Scientist: How does an antibody grip a mostly helical surface where aromatic rings and leucines lie among charged side chains? It has to cover the greasy parts without stranding polar groups away from water. The target is a DUF309 domain-containing protein from Megalodesulfovibrio gigas.

The target sequence is: MLLQAVAAFNARAYWDCHYLLEPLWLADRNPTRDFFKGLIQVAGGLYHVDRNNRAGAVSLLHKGPAYLRPFAPQCQGLDVAACRIQAAAVLEFVQAVPPALPLPALPDTLRPRL

The starting antibody Fv is: VH: EVQLVESGGGLIQPGGSLRLSCVVSGFTLSNYIMSWIRQAPGKGLEWVSVIYILGYTYYADSVKGRFTISRDSSQNTLYLQMNSLRAEDTAVYYCARISSSDSAWGQGTLVTVSS VL: DIQMTQSPSPLSASVGDRVTITCQASQDVDGFLNWYQQKPGKAPKLLIHDTFNLQAGVPSRFSGSGSGTDFTFTISSLQPEDIATYYCQQSFTARATFGGGTKVEIK

Backbone model:
């Protein structure tokens, strides 16, 4: 299940990634619950970038990496440190766009990979 | 064209069982999260059940243990098996496809639970 | 499940009034908040998805805003055809719960 969510994320299918992770998040009763929530929020933030939802993108790209922080550098085979850095780079890109302008397409070089 | 058509509603006595069907066309059922939503006469919308792409199922507390959502991908059909029906289950039942940019709903099928 | 609390319910307003409906989620829904319109005897119709995105053909007098747990639906100038019940729905989870509804009437 996690591998399928990672594949969806890397294919830029962030809606699918969100709903593949949701059962893992709902079922986890341990501190690792926040690892899944953080991944959901990073995916949700990227989804909002692609859908021109600036406020949603800024909120989730800020919150998601914060939830992931305790799981750096690596958790469950994923490079959490890299994910946090890449999400931060996307957040900077979004925040550099004047608020009155629509978000441009996210450059391929900024797309996070898990 | 996306279409969802519910059927199988009707009048049933308390304690009875019904199986609702939702036949879909214009998309592959198993590629989407599918849901049942109901609306009692004169009341609001109530989420009932969901089936995830990978087959996980969840239920509202009011129906848990009595209702079962399932799908048959070869028939492009979503089902809701409703057992131990109660008067408060009386409602129009809608099936819905959940997607990122829209929400496709059927027209609903009426279930009436009355003695 | 995420509980959705909607207010006011009901609401009476005059044609031309600005109508505001609020929706509060029991937890952060990350901008995945939809608004539906339902007219008597009809199936619900999606008006706004993901907080503020109008569906095709929806008049510009309808708008949505909010973030976190607090969301607002606005009709800038109420028209007679806007008499309906309006529902918020969170879609942060696929267990997509609804608010209790707001019936909008002309006074």
């Amino acid at each position: 299940m996690l591998l399928q969510a990672v594949a969806a994320f890397n294919a830029r299918a962030y809606w699918d990634c969100h709903y593949l992770l949701e059962p893992l998040w709902l079922a986890d009763r341990n501190p690792t619950r926040d690892f899944f929530k953080g991944l959901i929020q990073v995916a949700g933030g990227l989804y909002h970038v692609d859908r021109n939802n600036r406020a949603g993108a800024v909120s989730l790209l800020h919150k998601g990496p914060a939830y992931l922080r305790p799981f750096a550098p690596q958790c469950q085979g994923l490079d959490v440190a890299a994910c946090r850095i890449q999400a931060a780079a996307v957040l900077e890109f979004v925040q550099a766009v004047p608020p009155a302008l629509p978000l441009p397409a996210l450059p391929d070089t900024l797309r996070p990979r898990l | 064209e996306v279409q969802l058509v519910e059927s199988g509603g009707g009048l049933i006595q308390p304690g009875g069982s019904l199986r609702l069907s939702c036949v879909v066309s214009g998309f592959t059922l198993s590629n989407y999260i599918m849901s049942w939503i109901r609306q009692a006469p004169g009341k609001g919308l109530e989420w009932v059940s969901v089936i995830y792409i990978l087959g996980y199922t969840y239920y509202a507390d009011s129906v848990k243990g009595r209702f079962t959502i399932s799908r048959d991908s070869s028939q492009n059909t979503l089902y809701l098996q409703m057992n131990s029906l109660r008067a408060e289950d009386t409602a129009v039942y809608y099936c819905a496809r959940i997607s990122s940019s829209d929400s496709a709903w059927g027209q609903g099928t009426l279930v009436t639970v009355s003695s | 499940d995420i509980q959705m609390t909607q207010s006011p319910s009901p609401l009476s307003a005059s044609v031309g009034d600005r109508v505001t409906i609020t929706c509060q989620a029991s937890q952060d829904v990350d901008g995945f908040l939809n608004w539906y319109q339902q007219k008597p005897g009809k199936a619900p119709k999606l008006l706004i998805h993901d907080t503020f995105n109008l569906q095709a053909g929806v008049p510009s007098r309808f708008s949505g805003s909010g973030s976190g747990t607090d969301f607002t639906f606005t009709i800038s100038s109420l028209q007679p055809e806007d008499i309906a019940t309006y529902y918020c729905q969170q879609s942060f989870t696929a267990r997509a719960t609804f608010g209790g509804g707001t019936k909008v009437e002309i006074k």

Colleague: All the structures and binding outcomes we discuss are computed, not measured. Numbering runs sequentially along each chain, with no antibody scheme. In the starting model, the heavy-chain CDR-H2 loop covers the target's Met1, Leu20 and Pro23, while light-chain loops meet its His18, Tyr19, Tyr47 and His48.

Scientist: Take the step with phenylalanine in place of heavy-chain Tyr52, in CDR-H2. How does it fare?

Colleague: It scores below the starting design, which remains the current lead. Tyrosine lies against the target's Glu22 and Pro23 and hydrogen-bonds to Glu22. Phenylalanine lacks the hydroxyl, so losing that bond is a plausible cost, but the variant's placement is too uncertain to tell.

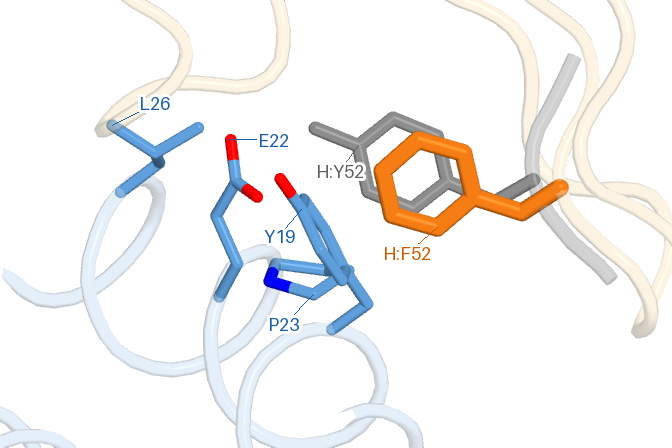
Phenylalanine in place of heavy-chain Tyr52, overlaid on the earlier pose near target Tyr19, Glu22, Pro23 and Leu26, with the old side chain gray, the new one orange and target residues blue. Here and below, any dashes link polar atoms that lie close in one sampled model; only those that persist from model to model count as bonds in the text.

Scientist: And isoleucine in place of heavy-chain Tyr56, in the same loop?

Colleague: That scores above the starting design and becomes the current lead. Both side chains rest against the target's Met1 and Pro23. Those partners are nonpolar, so a compact hydrocarbon may suit them better than a large ring with a hydroxyl.

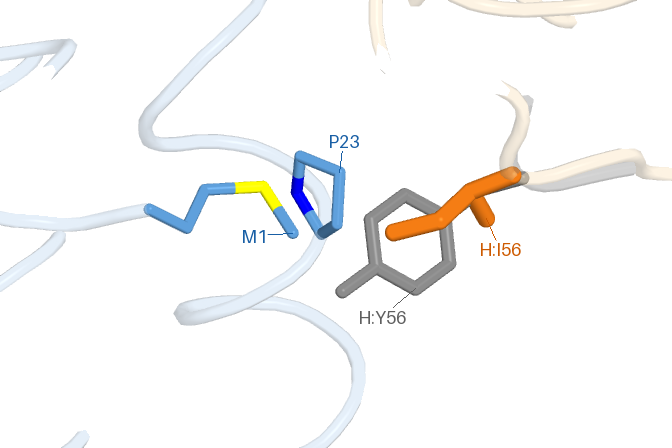
Isoleucine in place of heavy-chain Tyr56, beside target Met1 and Pro23.

Scientist: What about phenylalanine in place of heavy-chain Ile33, in CDR-H1?

Colleague: It scores below the current lead, so isoleucine stays. Either residue touches the target's Trp15 and Tyr19, but heavy-chain Tyr52 now loses contact with target Glu22. In this setting, the ring may disturb a neighbor without finding a new partner.

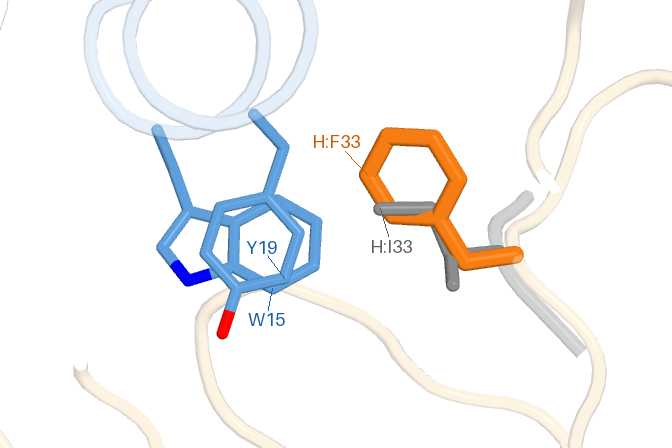
Phenylalanine in place of heavy-chain Ile33, beside target Trp15 and Tyr19.

Scientist: How does leucine do in place of heavy-chain Ile98, in CDR-H3?

Colleague: The current lead scores above it and is kept. Isoleucine leans on the target's Trp15, whereas leucine makes no consistent contact. The two are isomers, which suggests that where the side chain branches matters for meeting the indole ring.

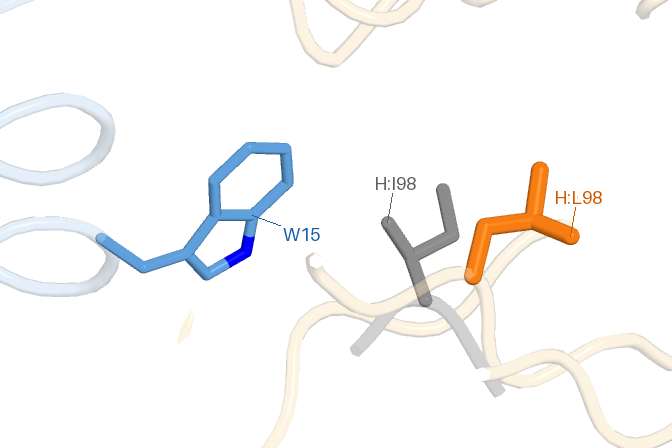
Leucine in place of heavy-chain Ile98, near target Trp15.

Scientist: What does serine do in place of light-chain Asn53, in CDR-L2?

Colleague: It scores about level with the current lead and is not adopted. Asparagine only grazes the target's Arg51, and the shorter serine has no lasting partner. There was apparently little to lose.

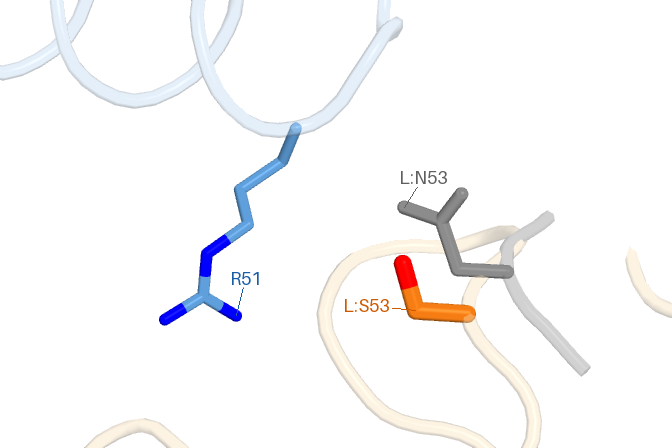
Serine in place of light-chain Asn53, near target Arg51.

Scientist: And valine in place of light-chain His49, a framework residue?

Colleague: The score is essentially unchanged, and histidine stays. In the current lead it just brushes the target's Tyr47, and valine makes no regular contact. This position seems to contribute little here.

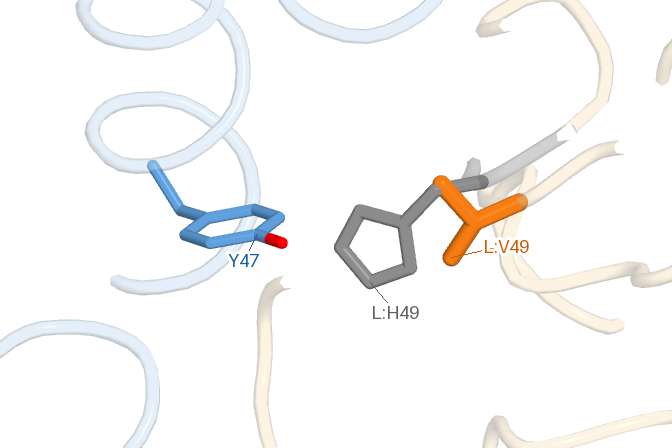
Valine in place of light-chain His49, near target Tyr47.

Scientist: Suppose tyrosine goes in place of heavy-chain Leu54, in CDR-H2.

Colleague: That mutation scores below the current lead and is dropped. Leucine fits against the target's Gln4 and Leu20. Tyrosine keeps Leu20 but trades Gln4 for Met1, and heavy-chain Ile33 loses target Trp15. The longer ring may shift how the heavy chain sits.

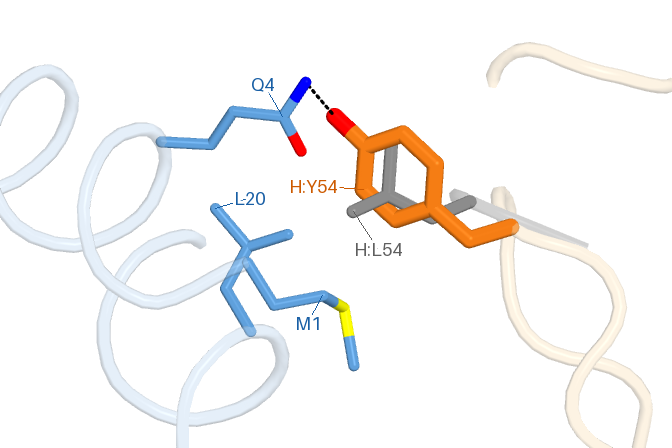
Tyrosine in place of heavy-chain Leu54, with target Met1, Gln4 and Leu20.

Scientist: Then what about glycine in place of heavy-chain Leu54?

Colleague: Glycine also scores below the current lead, so leucine remains. With no side chain, the contacts with target Gln4 and Leu20 disappear. Together, the two mutations suggest that this spot favors a medium-sized nonpolar group.

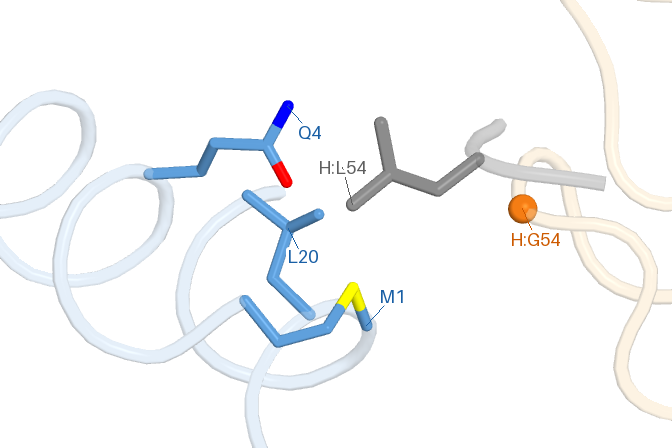
Glycine in place of heavy-chain Leu54, with target Met1, Gln4 and Leu20.

Scientist: The next step combines arginine in place of light-chain Asp50 with lysine in place of light-chain Ser91. What happens?

Colleague: The pair scores far below the current lead and is discarded. Asp50, in CDR-L2, touches and hydrogen-bonds to the target's Tyr47, while Ser91, in CDR-L3, has a backbone-mediated hydrogen bond with target Tyr19. Long, positive side chains may be hard to house among those rings. However, the variant cannot be placed reliably, and neither mutation can be blamed separately.

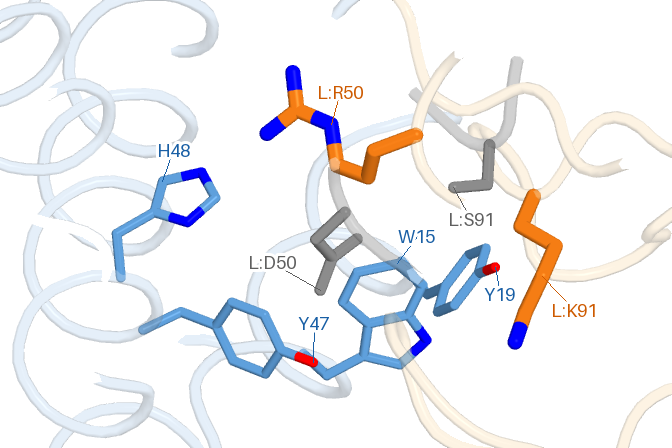
Arginine in place of light-chain Asp50 and lysine in place of light-chain Ser91, with target Trp15, Tyr19, Tyr47 and His48.

Scientist: How about glutamate in place of light-chain Asp30, together with asparagine in place of light-chain Phe52?

Colleague: This pair scores above the current lead, and both mutations carry forward. In CDR-L1, glutamate keeps aspartate's contacts with the target's Gln41, His48 and Leu60 and lies more fully against Gln41, though the salt bridge to target Lys63 goes. In CDR-L2, phenylalanine rested on the target's Asn52 and Asn53, whereas the new asparagine hydrogen-bonds to the backbone of target Asn52. Light-chain Ala94 also loses contact with target Tyr19. Longer reach and a polar partner for a polar loop could each help, but their effects are not separated.

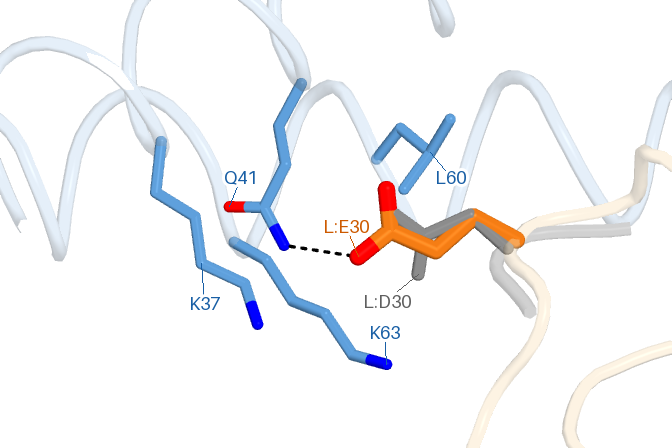
Glutamate in place of light-chain Asp30, with target Lys37, Gln41, Leu60 and Lys63.

Scientist: What comes of valine in place of light-chain Phe32, in CDR-L1?

Colleague: It scores far below the current lead, so phenylalanine stays. The ring contacts both His18 and Tyr47 of the target. Valine is probably too short to span them, although the prediction gives no trustworthy arrangement for this variant.

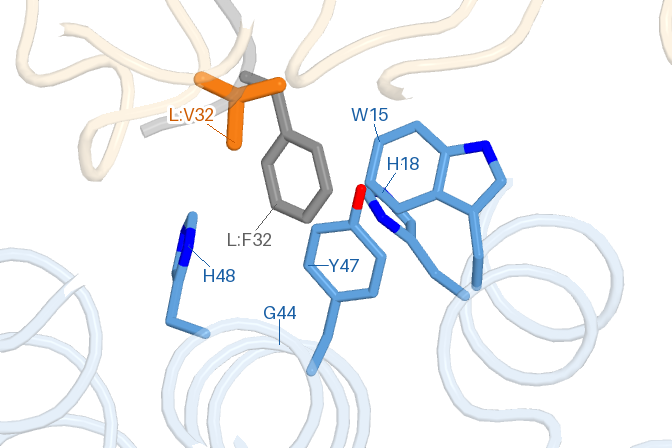
Valine in place of light-chain Phe32, with target Trp15, His18, Gly44, Tyr47 and His48.

Scientist: And glutamate in place of light-chain Ser91, by itself?

Colleague: That too scores far below the current lead and is set aside. Serine has its backbone-mediated bond with target Tyr19, while glutamate's contacts are unknown because the modelled binding mode is unreliable. Both charges have now appeared here in poor variants, lysine with a second mutation, so I suspect there is room only for something small and neutral.

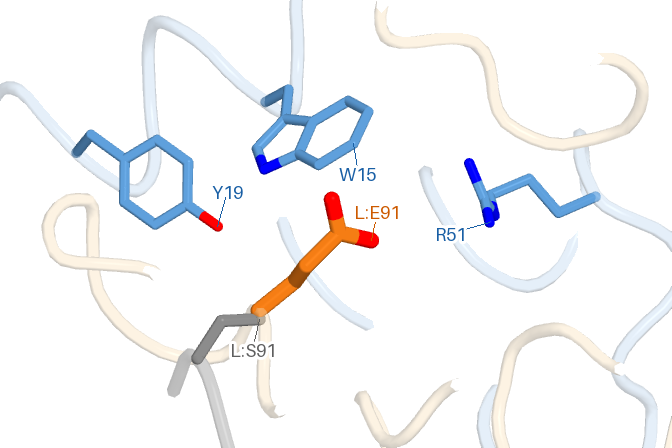
Glutamate in place of light-chain Ser91, with target Trp15, Tyr19 and Arg51.

Scientist: What about isoleucine in place of heavy-chain Ser99, in CDR-H3?

Colleague: It scores far below the current lead and is not kept. Serine hardly reaches the target's Trp15. Isoleucine touches Trp15 and Tyr19 and gains a backbone-mediated hydrogen bond with Trp15, which light-chain Phe32 now touches too. But heavy-chain Ile33, Tyr52 and Leu54 lose target Trp15, Tyr19 and Leu20, respectively. The added bulk appears to buy local contacts by unseating the neighboring loops.

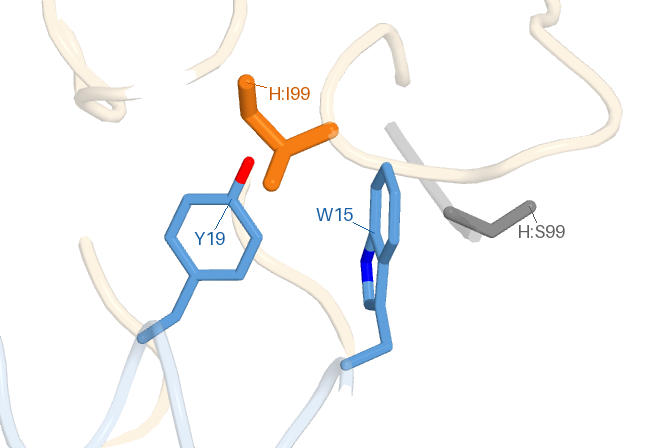
Isoleucine in place of heavy-chain Ser99, with the old binder overlaid on the new pose beside target Trp15 and Tyr19.

Scientist: Further along that loop, how does arginine do in place of heavy-chain Ser101?

Colleague: Arginine scores above the current lead and is carried forward. Serine skims the target's Arg51, and the new residue puts a positive charge close to that positive side chain. Arginines can stack despite their repulsion, but these contacts do not really explain the gain.

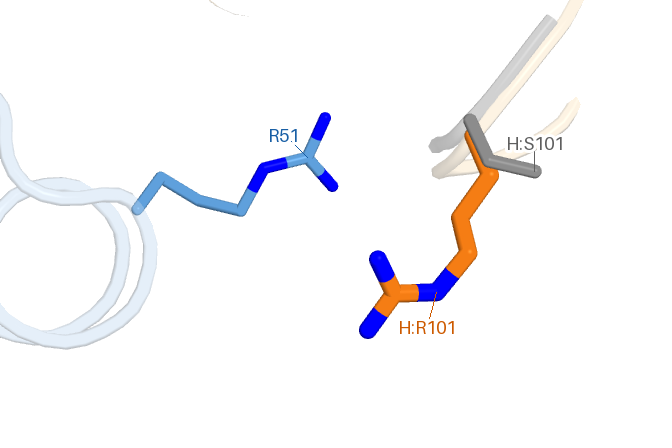
Arginine in place of heavy-chain Ser101, near target Arg51.

Scientist: Now take phenylalanine in place of heavy-chain Ile33 again, with leucine in place of light-chain Thr93.

Colleague: Together they score above the current lead and both join it. Phenylalanine keeps the target's Trp15 and Tyr19, and heavy-chain Tyr52 again loses target Glu22. In CDR-L3, threonine had only glancing contact with target Glu22 and Trp25, while leucine settles against Glu22, perhaps replacing the lost packing. Phenylalanine alone hurt an earlier lead, but other positions have since changed and leucine has no separate test, so neither mutation gets sole credit.

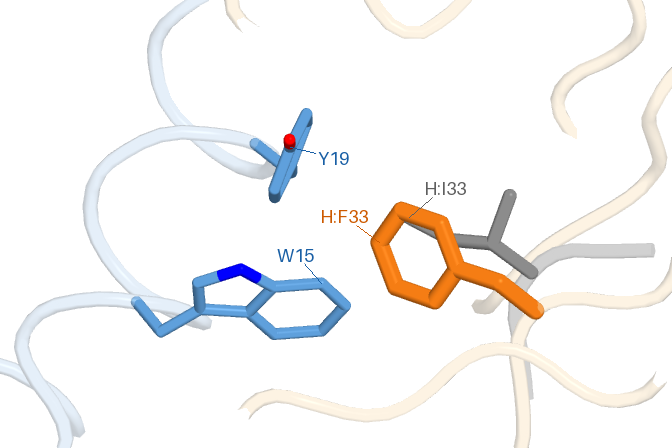
Phenylalanine in place of heavy-chain Ile33, beside target Trp15 and Tyr19.

Scientist: What if tyrosine goes in place of that light-chain Leu93?

Colleague: The variant scores far below the current lead, which keeps leucine. Tyrosine still touches target Glu22 and adds Trp25, but light-chain Phe92 loses that tryptophan. Light-chain Glu30 gives up its Gln41 packing and a salt bridge to Lys37 on the target, pairing with Lys63 instead. Light-chain Phe32 gains target His48, and light-chain Thr51 hydrogen-bonds to target Asn53. Such widespread changes suggest that the ring pushes the light chain into a less favorable position.

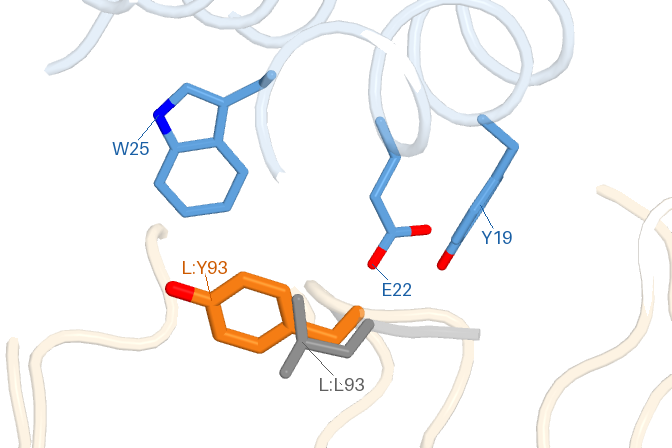
Tyrosine in place of light-chain Leu93, with target Tyr19, Glu22 and Trp25.

Scientist: And glycine in place of light-chain Asp28, in CDR-L1?

Colleague: Glycine scores far below the current lead, so aspartate stays. The salt bridge to the target's Lys63 vanishes with nothing to replace it. Light-chain Glu30 also loses its target Lys37 bridge and Gln41 packing, and heavy-chain Tyr52 loses target Tyr19, though light-chain Phe32 gains target His48. Removing the charge and loosening the loop may both contribute.

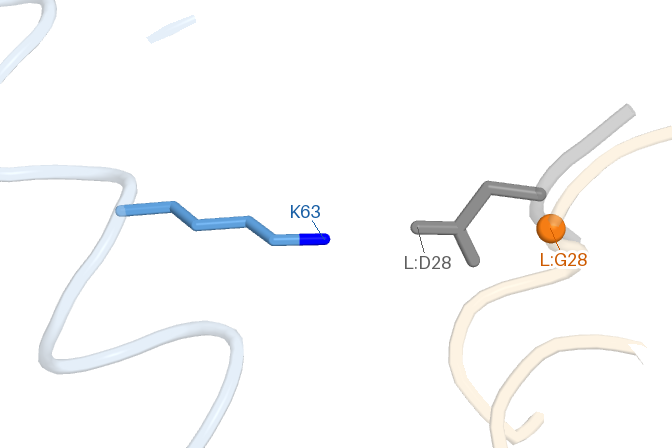
Glycine in place of light-chain Asp28, near target Lys63.

Scientist: How does glutamate fare in place of heavy-chain Ser100, in CDR-H3?

Colleague: It scores below the current lead and is left out. Serine touches the target's Trp15 and has backbone-mediated hydrogen bonds with its Tyr47 and Arg51. Glutamate touches Trp15 and Tyr47 and forms a salt bridge with Arg51, but those hydrogen bonds go. Heavy-chain Phe33, Tyr52 and Leu54 also lose target Trp15, Tyr19 and Met1, respectively. One attractive charge pair apparently cannot repay that disruption.

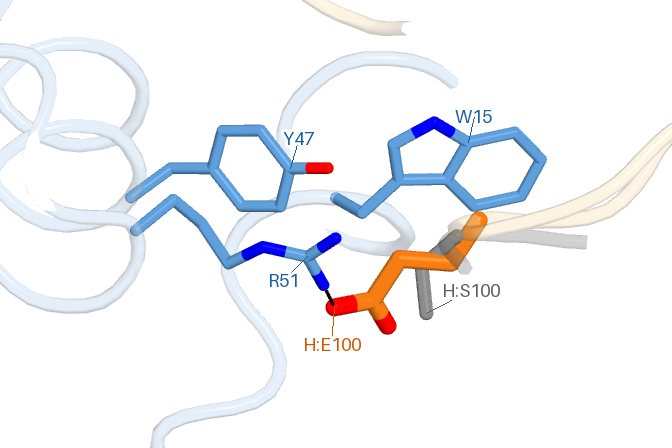
Glutamate in place of heavy-chain Ser100, with target Trp15, Tyr47 and Arg51.

Scientist: Which design comes out best overall?

Colleague: The one carrying heavy-chain Phe33, Ile56 and Arg101 with light-chain Glu30, Asn52 and Leu93. It scores far above the start and its interface is predicted confidently, though whether it really binds is unknown.

Its sequences are: VH: EVQLVESGGGLIQPGGSLRLSCVVSGFTLSNYFMSWIRQAPGKGLEWVSVIYILGITYYADSVKGRFTISRDSSQNTLYLQMNSLRAEDTAVYYCARISSRDSAWGQGTLVTVSS VL: DIQMTQSPSPLSASVGDRVTITCQASQDVEGFLNWYQQKPGKAPKLLIHDTNNLQAGVPSRFSGSGSGTDFTFTISSLQPEDIATYYCQQSFLARATFGGGTKVEIK

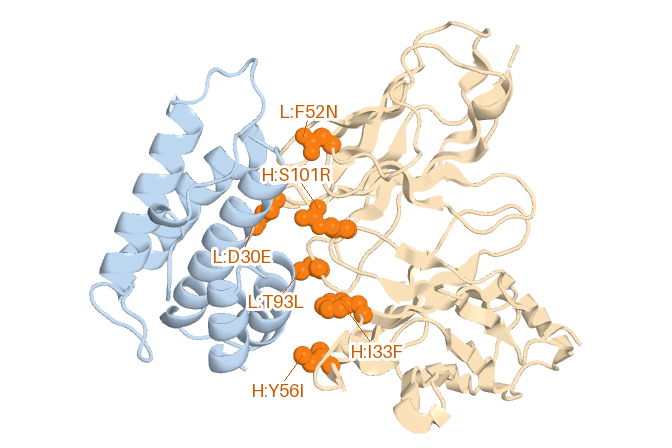
The whole final complex, with the target pale blue, the binder pale orange and side chains that differ from the start as orange spheres.

Scientist: So what does this target want from a binder?

Colleague: The predictions favor medium-sized aliphatic side chains at heavy-chain 54 and 56 over the target's Met1, Leu20 and Pro23, isoleucine at heavy-chain 98 against its Trp15, and tyrosine at heavy-chain 52. They also favor a ring at light-chain 32 between the target's His18 and Tyr47, and acids at light-chain 28 and 30 facing its Lys63 and Lys37. Light-chain Asp50 supplies a modelled hydrogen bond to target Tyr47.

Heavy-chain Phe33 with light-chain Leu93, and light-chain Glu30 with light-chain Asn52, are supported only as pairs. Heavy-chain Arg101 is favored for unclear reasons, while light-chain 49 and 53 tolerate the mutations tried.

The predictions favor keeping small serines at heavy-chain 99 and 100 and light-chain 91, and avoiding tyrosine at heavy-chain 54 or light-chain 93. Around this target's aromatic residues, a larger side chain that gains a contact of its own often costs its neighbors theirs.